# Side-chain replacements in an antibody Fv against a Sphingomonas LytTR-type domain

An arginine next to the target's C terminus stood out in the binding site: the antibody touched its side chain, hydrogen-bonded to its backbone and placed an arginine of its own close by. The target was an HTH LytTR-type domain-containing protein from unclassified Sphingomonas.

Target sequence: MDFWVPYRGSVIRLATDRIERIEAERDYIRIIGEGRSYLLRATLGDMESRLASQSFVRIHRSTVIDLTRIKGMRHVGAGAWVVIDADDTERPVGRNYLSGIRHRLRL

Starting Fv: VH: EVQLLESGGGLVQPGGSLRLSCAASGFEFPIFVMSWVRQAPGKGLEWVSAISQRGLTTYYADSVKGRFTISRDNSKNTLYLQMNSLRAEDTAVYYCARSPFIKSVLLNLWGRGTLVTVSS VL: QSVLTQPPSVSAAPGQKVTISCSGSSSNIGSGYVSWYQQLPGTAPKLLIYDNDDRASGIPDRFSGSKSGTSATLGITGLQTGDEADYYCGTWDSSLDAGVFGGGTKLTVL

Backbone model:
Amino acid sequence: MDFWVPYRGSVIRLATDRIERIEAERDYIRIIGEGRSYLLRATLGDMESRLASQSFVRIHRSTVIDLTRIKGMRHVGAGAWVVIDADDTERPVGRNYLSGIRHRLRL
Amino acid sequence: EVQLLESGGGLVQPGGSLRLSCAASGFEFPIFVMSWVRQAPGKGLEWVSAISQRGLTTYYADSVKGRFTISRDNSKNTLYLQMNSLRAEDTAVYYCARSPFIKSVLLNLWGRGTLVTVSS
Amino acid sequence: QSVLTQPPSVSAAPGQKVTISCSGSSSNIGSGYVSWYQQLPGTAPKLLIYDNDDRASGIPDRFSGSKSGTSATLGITGLQTGDEADYYCGTWDSSLDAGVFGGGTKLTVL
Repeated sequence: MDFWVPYRGSVIRLATDRIERIEAERDYIRIIGEGRSYLLRATLGDMESRLASQSFVRIHRSTVIDLTRIKGMRHVGAGAWVVIDADDTERPVGRNYLSGIRHRLRL
Repeated sequence: EVQLLESGGGLVQPGGSLRLSCAASGFEFPIFVMSWVRQAPGKGLEWVSAISQRGLTTYYADSVKGRFTISRDNSKNTLYLQMNSLRAEDTAVYYCARSPFIKSVLLNLWGRGTLVTVSS
Repeated sequence: QSVLTQPPSVSAAPGQKVTISCSGSSSNIGSGYVSWYQQLPGTAPKLLIYDNDDRASGIPDRFSGSKSGTSATLGITGLQTGDEADYYCGTWDSSLDAGVFGGGTKLTVL
């Protein structure tokens, strides 16, 4: 599945295999991949549904990420968890999302 | 049932080739990193190769670089290892193993192994 | 000559405890996450511990893991004769860009 997103005054085709993550920003979402980002008026839940058959998972109320980019998960104390992105960036896992992610990854 | 099943092992002469297969079932194969680990008779485990979830990145132990090629077909839930220029020291049981993460030795599912014997 | 160094063997009596060490470097244990495997005779390895100290599903709490600096330790308490096996540590090595295992430790329960 591909997305059509506005970019610098044009509408371009963005393939889902180039998407690294999606972040919520108020009334917009920011689609991030390959050193670029694209602002789209949509909800994170809508994007999660559209990507549901693929390797994407919601890790936080504000973040959807491609599971295939995760190199680890780490407990950071007091029940808080992070995923470790391929670039070593640690991203928070929301309390309500932890068990689903671990189940899908067979942990 | 969640399982990995290796096949394709056998007896081969030095310099020969074999292709191993590993059939996966009972889990979402395309979201997992897949690995090959081998064990020579009476010896310890040796990590051989791994391939990322989409097959875009591959990793090899120095002992097999240039001779072995790991690949996968996510539509068939199958992992492969093409072994060329085989040597006596490649004689081992070859295990297929599953990991949830790239750049990790977290192997939480193993097959039963397939024996490769390289001998004249 | 394994990248990760384990003692070749350890032994203890039933009911006692034992530790198995795994010594590496900053490019592997020091920067990575250690897993431990049990291999019973004639069987495939089984994951015991991952991420240094997390038990795999179904593994009893008498198995424990820890990491300090460039070394990792598997602890086994309440030893049983069924614990006789070979034990391996494994982790990623960032300088080799590959996985590595220790040479294995044979545990004998006497």

Nothing was measured at the bench; all structures and effects on binding were computed. Numbering ran sequentially along each chain, without an antibody scheme, and binder residues are marked heavy or light.

At the start, heavy Gly26, Phe32, Arg98 and Asn108 surrounded that arginine, target Arg106, while heavy Glu28 formed a salt bridge with target Arg104. In CDR-H3, heavy Pro100 and Phe101 covered target Leu105 and Leu107. In CDR-H2, heavy Gln53 touched target Thr68, and heavy Arg54 reached target Asp17 and Asp66.

## Heavy p.Phe101Val/light p.Tyr33Ser

On this prediction, heavy p.Phe101Val/light p.Tyr33Ser made binding stronger. Heavy Phe101 had spanned target Ile70 through Met73, Leu105 and Leu107; valine reached only Gly72. Light Ser33 gave up tyrosine's contacts with target Arg74 and Ile84. However, heavy Ile31 now met target Leu67, heavy Gln53 hydrogen-bonded to the target Ile70 backbone, and heavy Arg54 to target Thr68. Better seating of these loops may have outweighed the losses. Both replacements were carried forward.

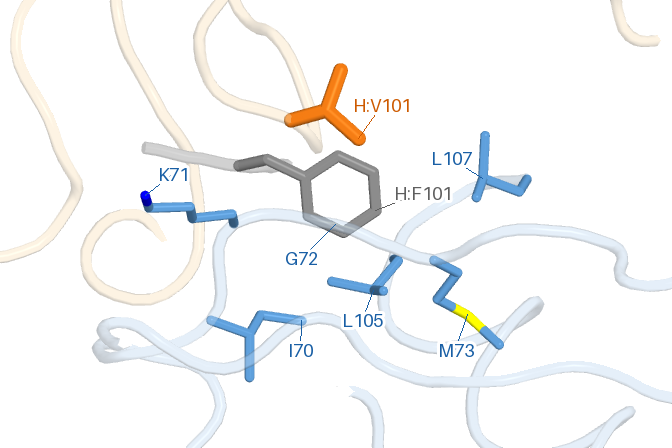
Heavy p.Phe101Val, old side chain gray and new orange, with target Ile70 through Met73, Leu105 and Leu107 in blue. The close-ups each come from a single predicted structure, whose polar contacts are dashed; the description keeps to bonds found in a majority of the models.

## Heavy p.Pro30Leu/p.Leu106Ile

Introduced into the best design so far, heavy p.Pro30Leu/p.Leu106Ile produced a predicted loss in binding and was dropped. Heavy Leu30 rested against target Thr68, which proline had only grazed, while heavy position 106 still just brushed target Leu107. Heavy Arg54 lost its hydrogen bond to the target Asp17 backbone. Removing proline may have loosened CDR-H1.

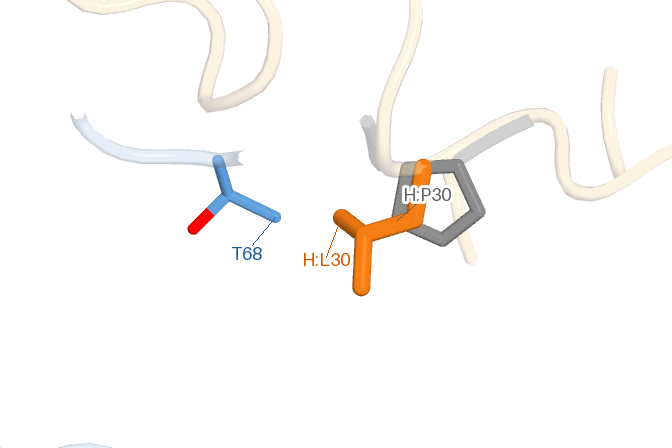
Heavy p.Pro30Leu beside target Thr68.

## Heavy p.Val101Glu/p.Asn108Pro

Consider heavy p.Val101Glu/p.Asn108Pro, which greatly worsened predicted binding. The mutant could not be placed reliably and was discarded. Glutamate put a charge where valine had touched target Gly72, and proline removed the amide that had bonded to the target Arg106 backbone. Either could have been costly.

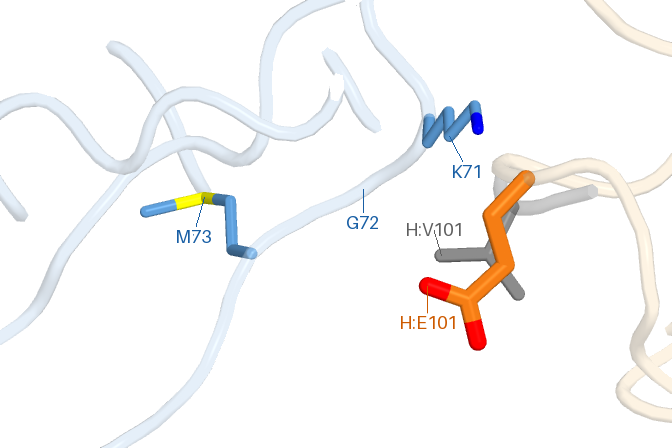
Heavy p.Val101Glu, laid onto the earlier pose, near target Lys71, Gly72 and Met73.

## Heavy p.Pro30Tyr

As for heavy p.Pro30Tyr, the mutant was predicted to bind far more loosely and was not kept. Tyrosine contacted target Ser55 and Thr68, but neighboring heavy Ile31 lost Ser55. As with leucine, more contact accompanied a poorer result, suggesting that compact, rigid proline helped shape the loop.

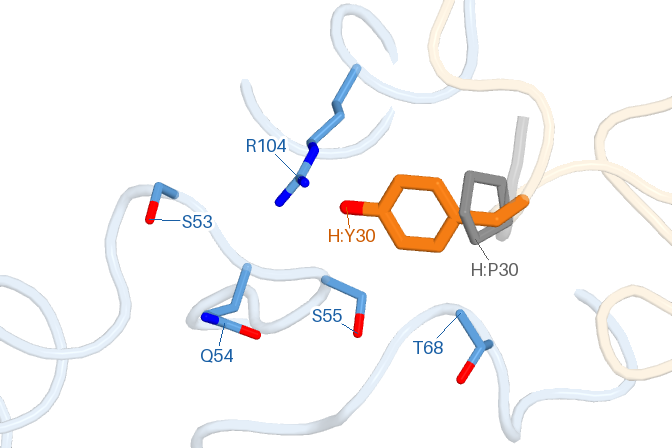
Heavy p.Pro30Tyr with target Ser55, Thr68 and Arg104.

## Heavy p.Pro100Ala/p.Ile102His

The computed binding call for heavy p.Pro100Ala/p.Ile102His was essentially no change, so the best design so far stood. Alanine retained proline's contacts with target Leu105 and Leu107. Histidine kept isoleucine's packing and main-chain hydrogen bond with target Lys71, adding a bond to the target Ile70 backbone. Gains and losses elsewhere may have evened the balance.

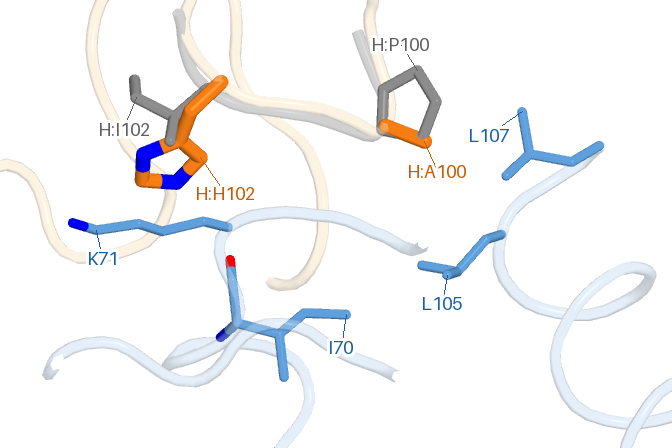
Heavy p.Pro100Ala/p.Ile102His with target Ile70, Lys71, Leu105 and Leu107.

## Heavy p.Ile102Glu

On this prediction, heavy p.Ile102Glu strengthened binding, and it was carried forward. Glutamate preserved the packing and main-chain bond with target Lys71, while heavy Arg54 and light Tyr50 lost hydrogen bonds to the target backbone. The contacts did not explain the gain. A negative charge near lysine plausibly helped, although no salt bridge appeared.

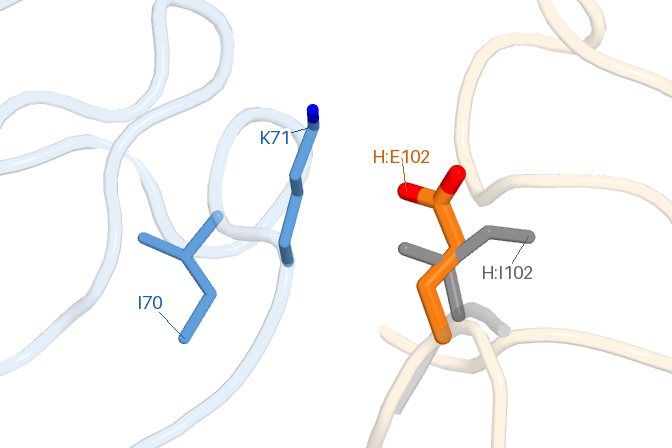
Heavy p.Ile102Glu beside target Ile70 and Lys71.

## Heavy p.Phe32Tyr/p.Asn108Arg

Placed in the best design so far, heavy p.Phe32Tyr/p.Asn108Arg produced a large loss in modelled binding and was rejected. No dependable pose emerged. Tyrosine added a hydroxyl to a ring that had lain against target Leu105 and Arg106, and the new arginine risked repelling target Arg106, whose backbone asparagine had held.

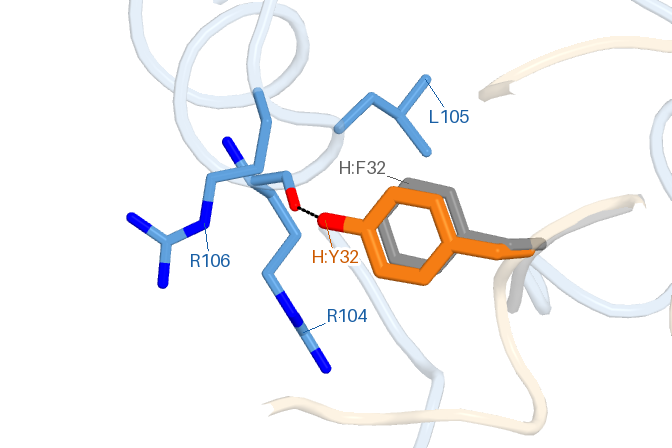
Heavy p.Phe32Tyr with target Arg104, Leu105 and Arg106.

## Heavy p.Glu28Gln/p.Phe32Val

Take heavy p.Glu28Gln/p.Phe32Val, which sharply worsened predicted binding and was set aside. Its placement was uncertain, but glutamine lacked the charge for the salt bridge with target Arg104, and valine was probably too small to cover target Leu105 and Arg106.

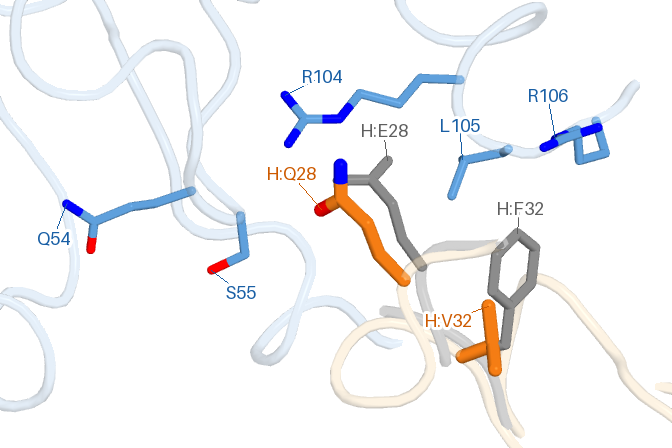
Heavy p.Glu28Gln/p.Phe32Val, overlaid on the earlier pose, near target Arg104, Leu105 and Arg106.

## Heavy p.Val101Phe/p.Val105Pro

With heavy p.Val101Phe/p.Val105Pro, the Fv was predicted to bind more tightly and became the best design so far. The restored phenylalanine again spread beyond target Gly72 to Ile70, Lys71, Met73, Leu105 and Leu107, and heavy Gln53 gained a bond to the target Leu67 backbone. Heavy position 105 made no lasting contact before or after, though proline may have stiffened CDR-H3. Neither replacement could be credited alone, especially since removing this phenylalanine had also accompanied a gain.

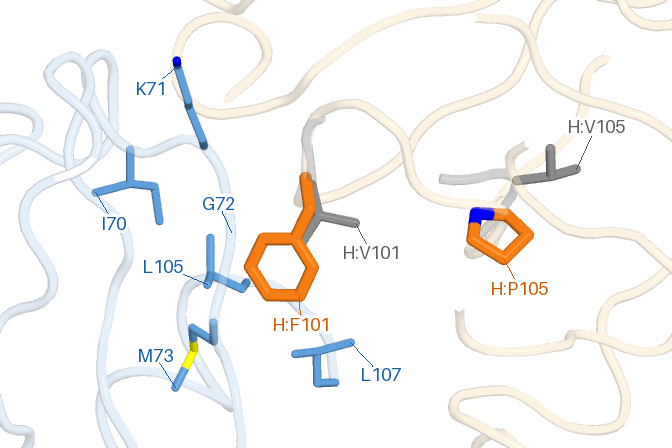
Heavy p.Val101Phe/p.Val105Pro with target Ile70 through Met73, Leu105 and Leu107.

## Heavy p.Arg54Tyr/p.Phe101Leu

The predicted binding call for heavy p.Arg54Tyr/p.Phe101Leu was a large loss, and neither was kept. Heavy Arg54 had by now lain along target Thr68 and Arg69. A rigid ring may have fitted poorly there, or leucine may have underfilled phenylalanine's patch; without a trustworthy pose, both remained guesses.

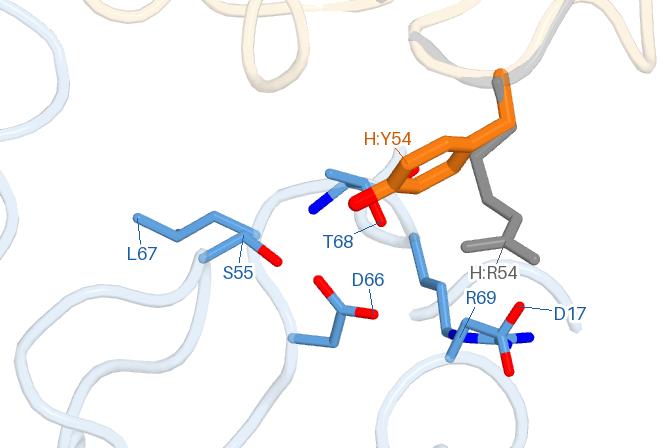
Heavy p.Arg54Tyr, laid onto the earlier pose, near target Asp66, Thr68 and Arg69.

## Heavy p.Arg54Trp/p.Pro100Leu

By this prediction, heavy p.Arg54Trp/p.Pro100Leu made binding much weaker, and the mutant was dropped. Its geometry was unresolved. Tryptophan may have crowded target Thr68 and Arg69, while leucine removed proline's backbone restraint beside target Leu105 and Leu107.

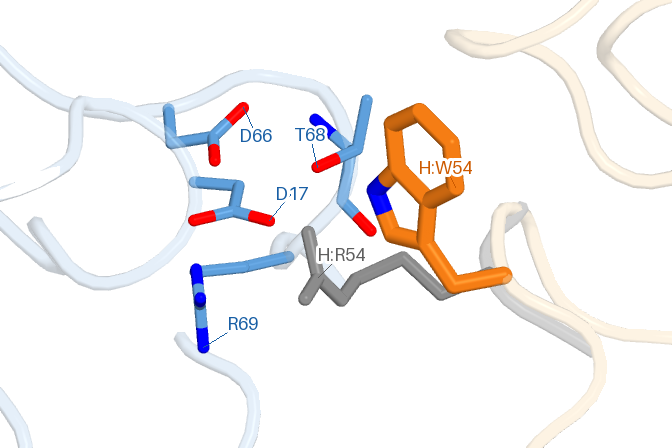
Heavy p.Arg54Trp, overlaid on the earlier pose, near target Asp17, Asp66, Thr68 and Arg69.

## Heavy p.Leu106Tyr/light p.Tyr50Leu

Introduced together, heavy p.Leu106Tyr/light p.Tyr50Leu produced a loss in computed binding and were not retained. Heavy Tyr106 lost leucine's packing against target Leu107. In the framework, light Leu50 merely grazed that residue and lacked the hydroxyl for tyrosine's hydrogen bond to target Arg102. Either loss could have mattered.

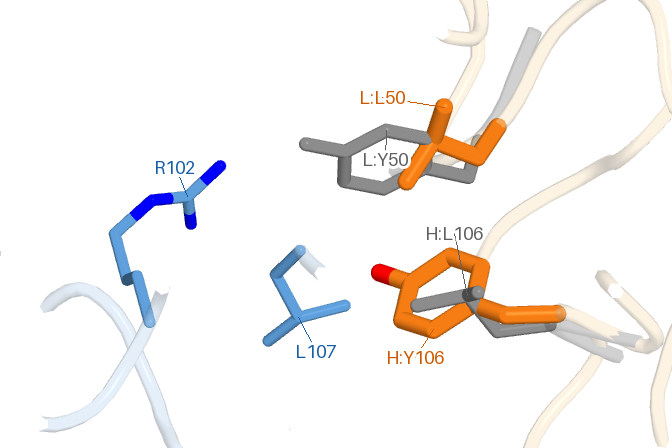
Heavy p.Leu106Tyr/light p.Tyr50Leu with target Arg102 and Leu107.

## Heavy p.Arg54Asn/p.Arg98Thr

Consider heavy p.Arg54Asn/p.Arg98Thr, which severely worsened predicted binding and was discarded. The heavy-chain arginines had touched target Arg69 and Arg106, respectively, despite their like charges. Both shorter side chains fell out of contact, and heavy Gly26 lost its hydrogen bond to target Arg106. Any relief from repulsion apparently counted for less than the lost contacts.

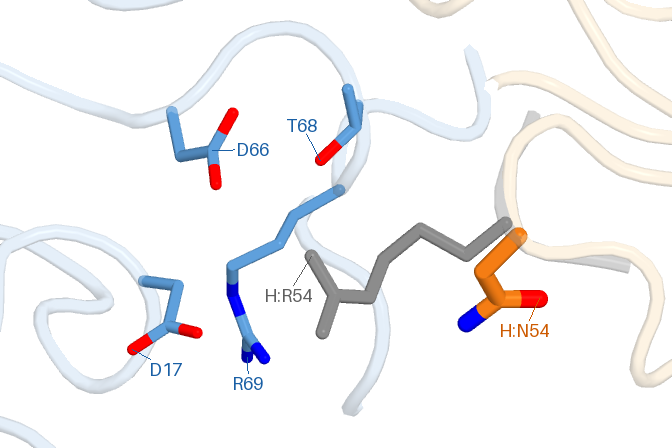
Heavy p.Arg54Asn with target Asp17, Asp66, Thr68 and Arg69.

## Heavy p.Arg54Lys/p.Leu106Ala

As for heavy p.Arg54Lys/p.Leu106Ala, the mutant was expected to bind far more loosely and was rejected. Lysine kept target Thr68 and traded Arg69 for a salt bridge with target Asp66. Alanine, however, no longer reached target Leu107, and heavy Gln53 lost its bond to target Leu67. The new charge pair seemingly could not compensate.

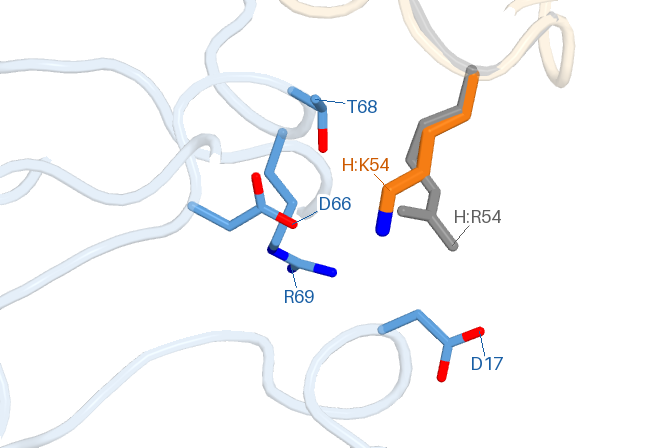
Heavy p.Arg54Lys with target Asp17, Asp66, Thr68 and Arg69.

## Heavy p.Gln53Leu

The modelled binding call for heavy p.Gln53Leu was a large loss, so glutamine stayed. Leucine still touched target Thr68 but could not hydrogen-bond to the backbone of target Leu67 and Ile70. Heavy Ile31 and Arg54 also lost contacts, suggesting that the amide helped anchor its surroundings.

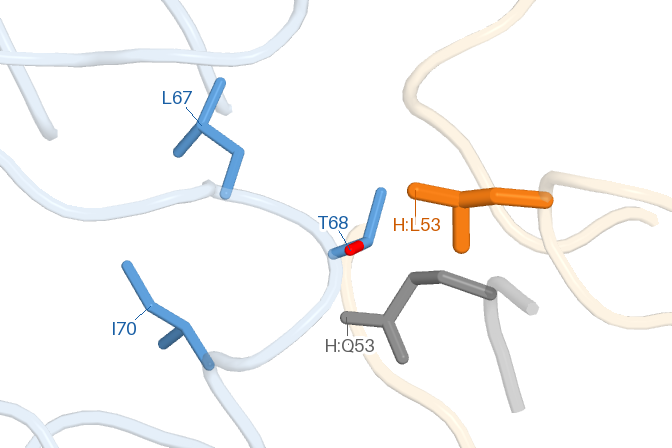
Heavy p.Gln53Leu beside target Leu67, Thr68 and Ile70.

## Heavy p.Arg54Ile

On this prediction, heavy p.Arg54Ile made binding far weaker, so arginine stayed. Isoleucine retained target Thr68 but lost target Arg69. This mutant isolated the position, and suggested that arginine's reach and flat guanidinium group suited the surface despite the nearby positive charge.

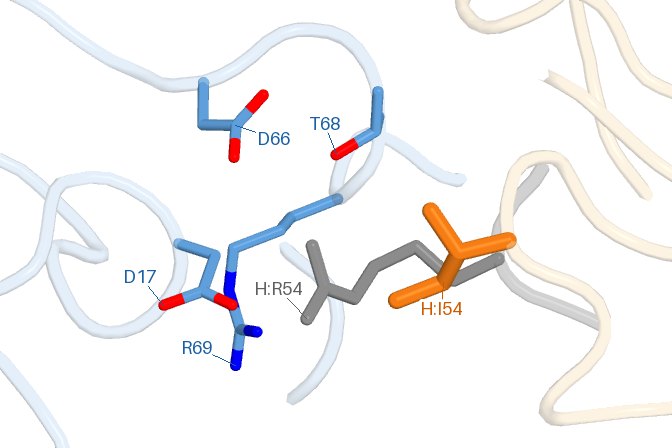
Heavy p.Arg54Ile with target Asp17, Asp66, Thr68 and Arg69.

## Heavy p.Gln53Phe/p.Pro100Phe

Introduced into the best design so far, heavy p.Gln53Phe/p.Pro100Phe produced a large predicted loss in binding and was dropped. No convincing complex emerged. Heavy Phe53 lacked the amide that had held the target backbone, and heavy Phe100 may have been too bulky beside target Leu105 and Leu107.

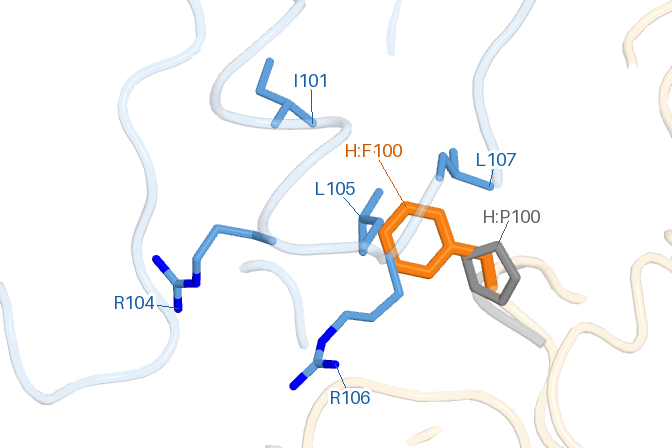
Heavy p.Pro100Phe, laid onto the earlier pose, near target Ile101, Leu105 and Leu107.

## The final design and what the target favored

The overall best carried heavy p.Ile102Glu/p.Val105Pro and light p.Tyr33Ser, with heavy Phe101 restored. It was predicted to bind far better than the starting Fv, through a confidently modelled interface.

Final Fv: VH: EVQLLESGGGLVQPGGSLRLSCAASGFEFPIFVMSWVRQAPGKGLEWVSAISQRGLTTYYADSVKGRFTISRDNSKNTLYLQMNSLRAEDTAVYYCARSPFEKSPLLNLWGRGTLVTVSS VL: QSVLTQPPSVSAAPGQKVTISCSGSSSNIGSGSVSWYQQLPGTAPKLLIYDNDDRASGIPDRFSGSKSGTSATLGITGLQTGDEADYYCGTWDSSLDAGVFGGGTKLTVL

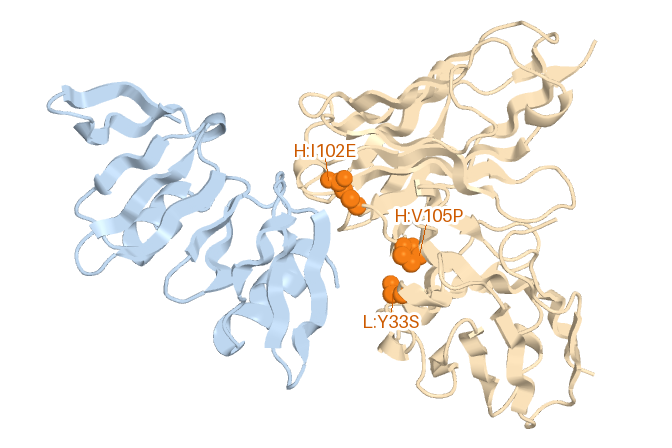
The whole final complex, target pale blue and binder pale orange, with side chains that differ from the start as orange spheres.

The predictions most directly favored an amide at heavy Gln53 for the target's exposed backbone, a long arginine at heavy 54, a compact proline at heavy 30, and an acidic side chain at heavy 102 beside target Lys71.

With less certainty, because replacements came in pairs, they favored nonpolar cover for target Leu105 and Leu107: aromatic heavy Phe32 and Phe101, aliphatic heavy Leu106, and a small residue at heavy 100. Around that patch, they favored keeping heavy Glu28 opposite target Arg104, heavy Arg98 and Asn108 at target Arg106, and light Tyr50 at target Arg102.

They disfavored bulk at heavy 30 and 100, nonpolar substitutes for hydrogen-bonding side chains, and removing an arginine merely because another lay nearby.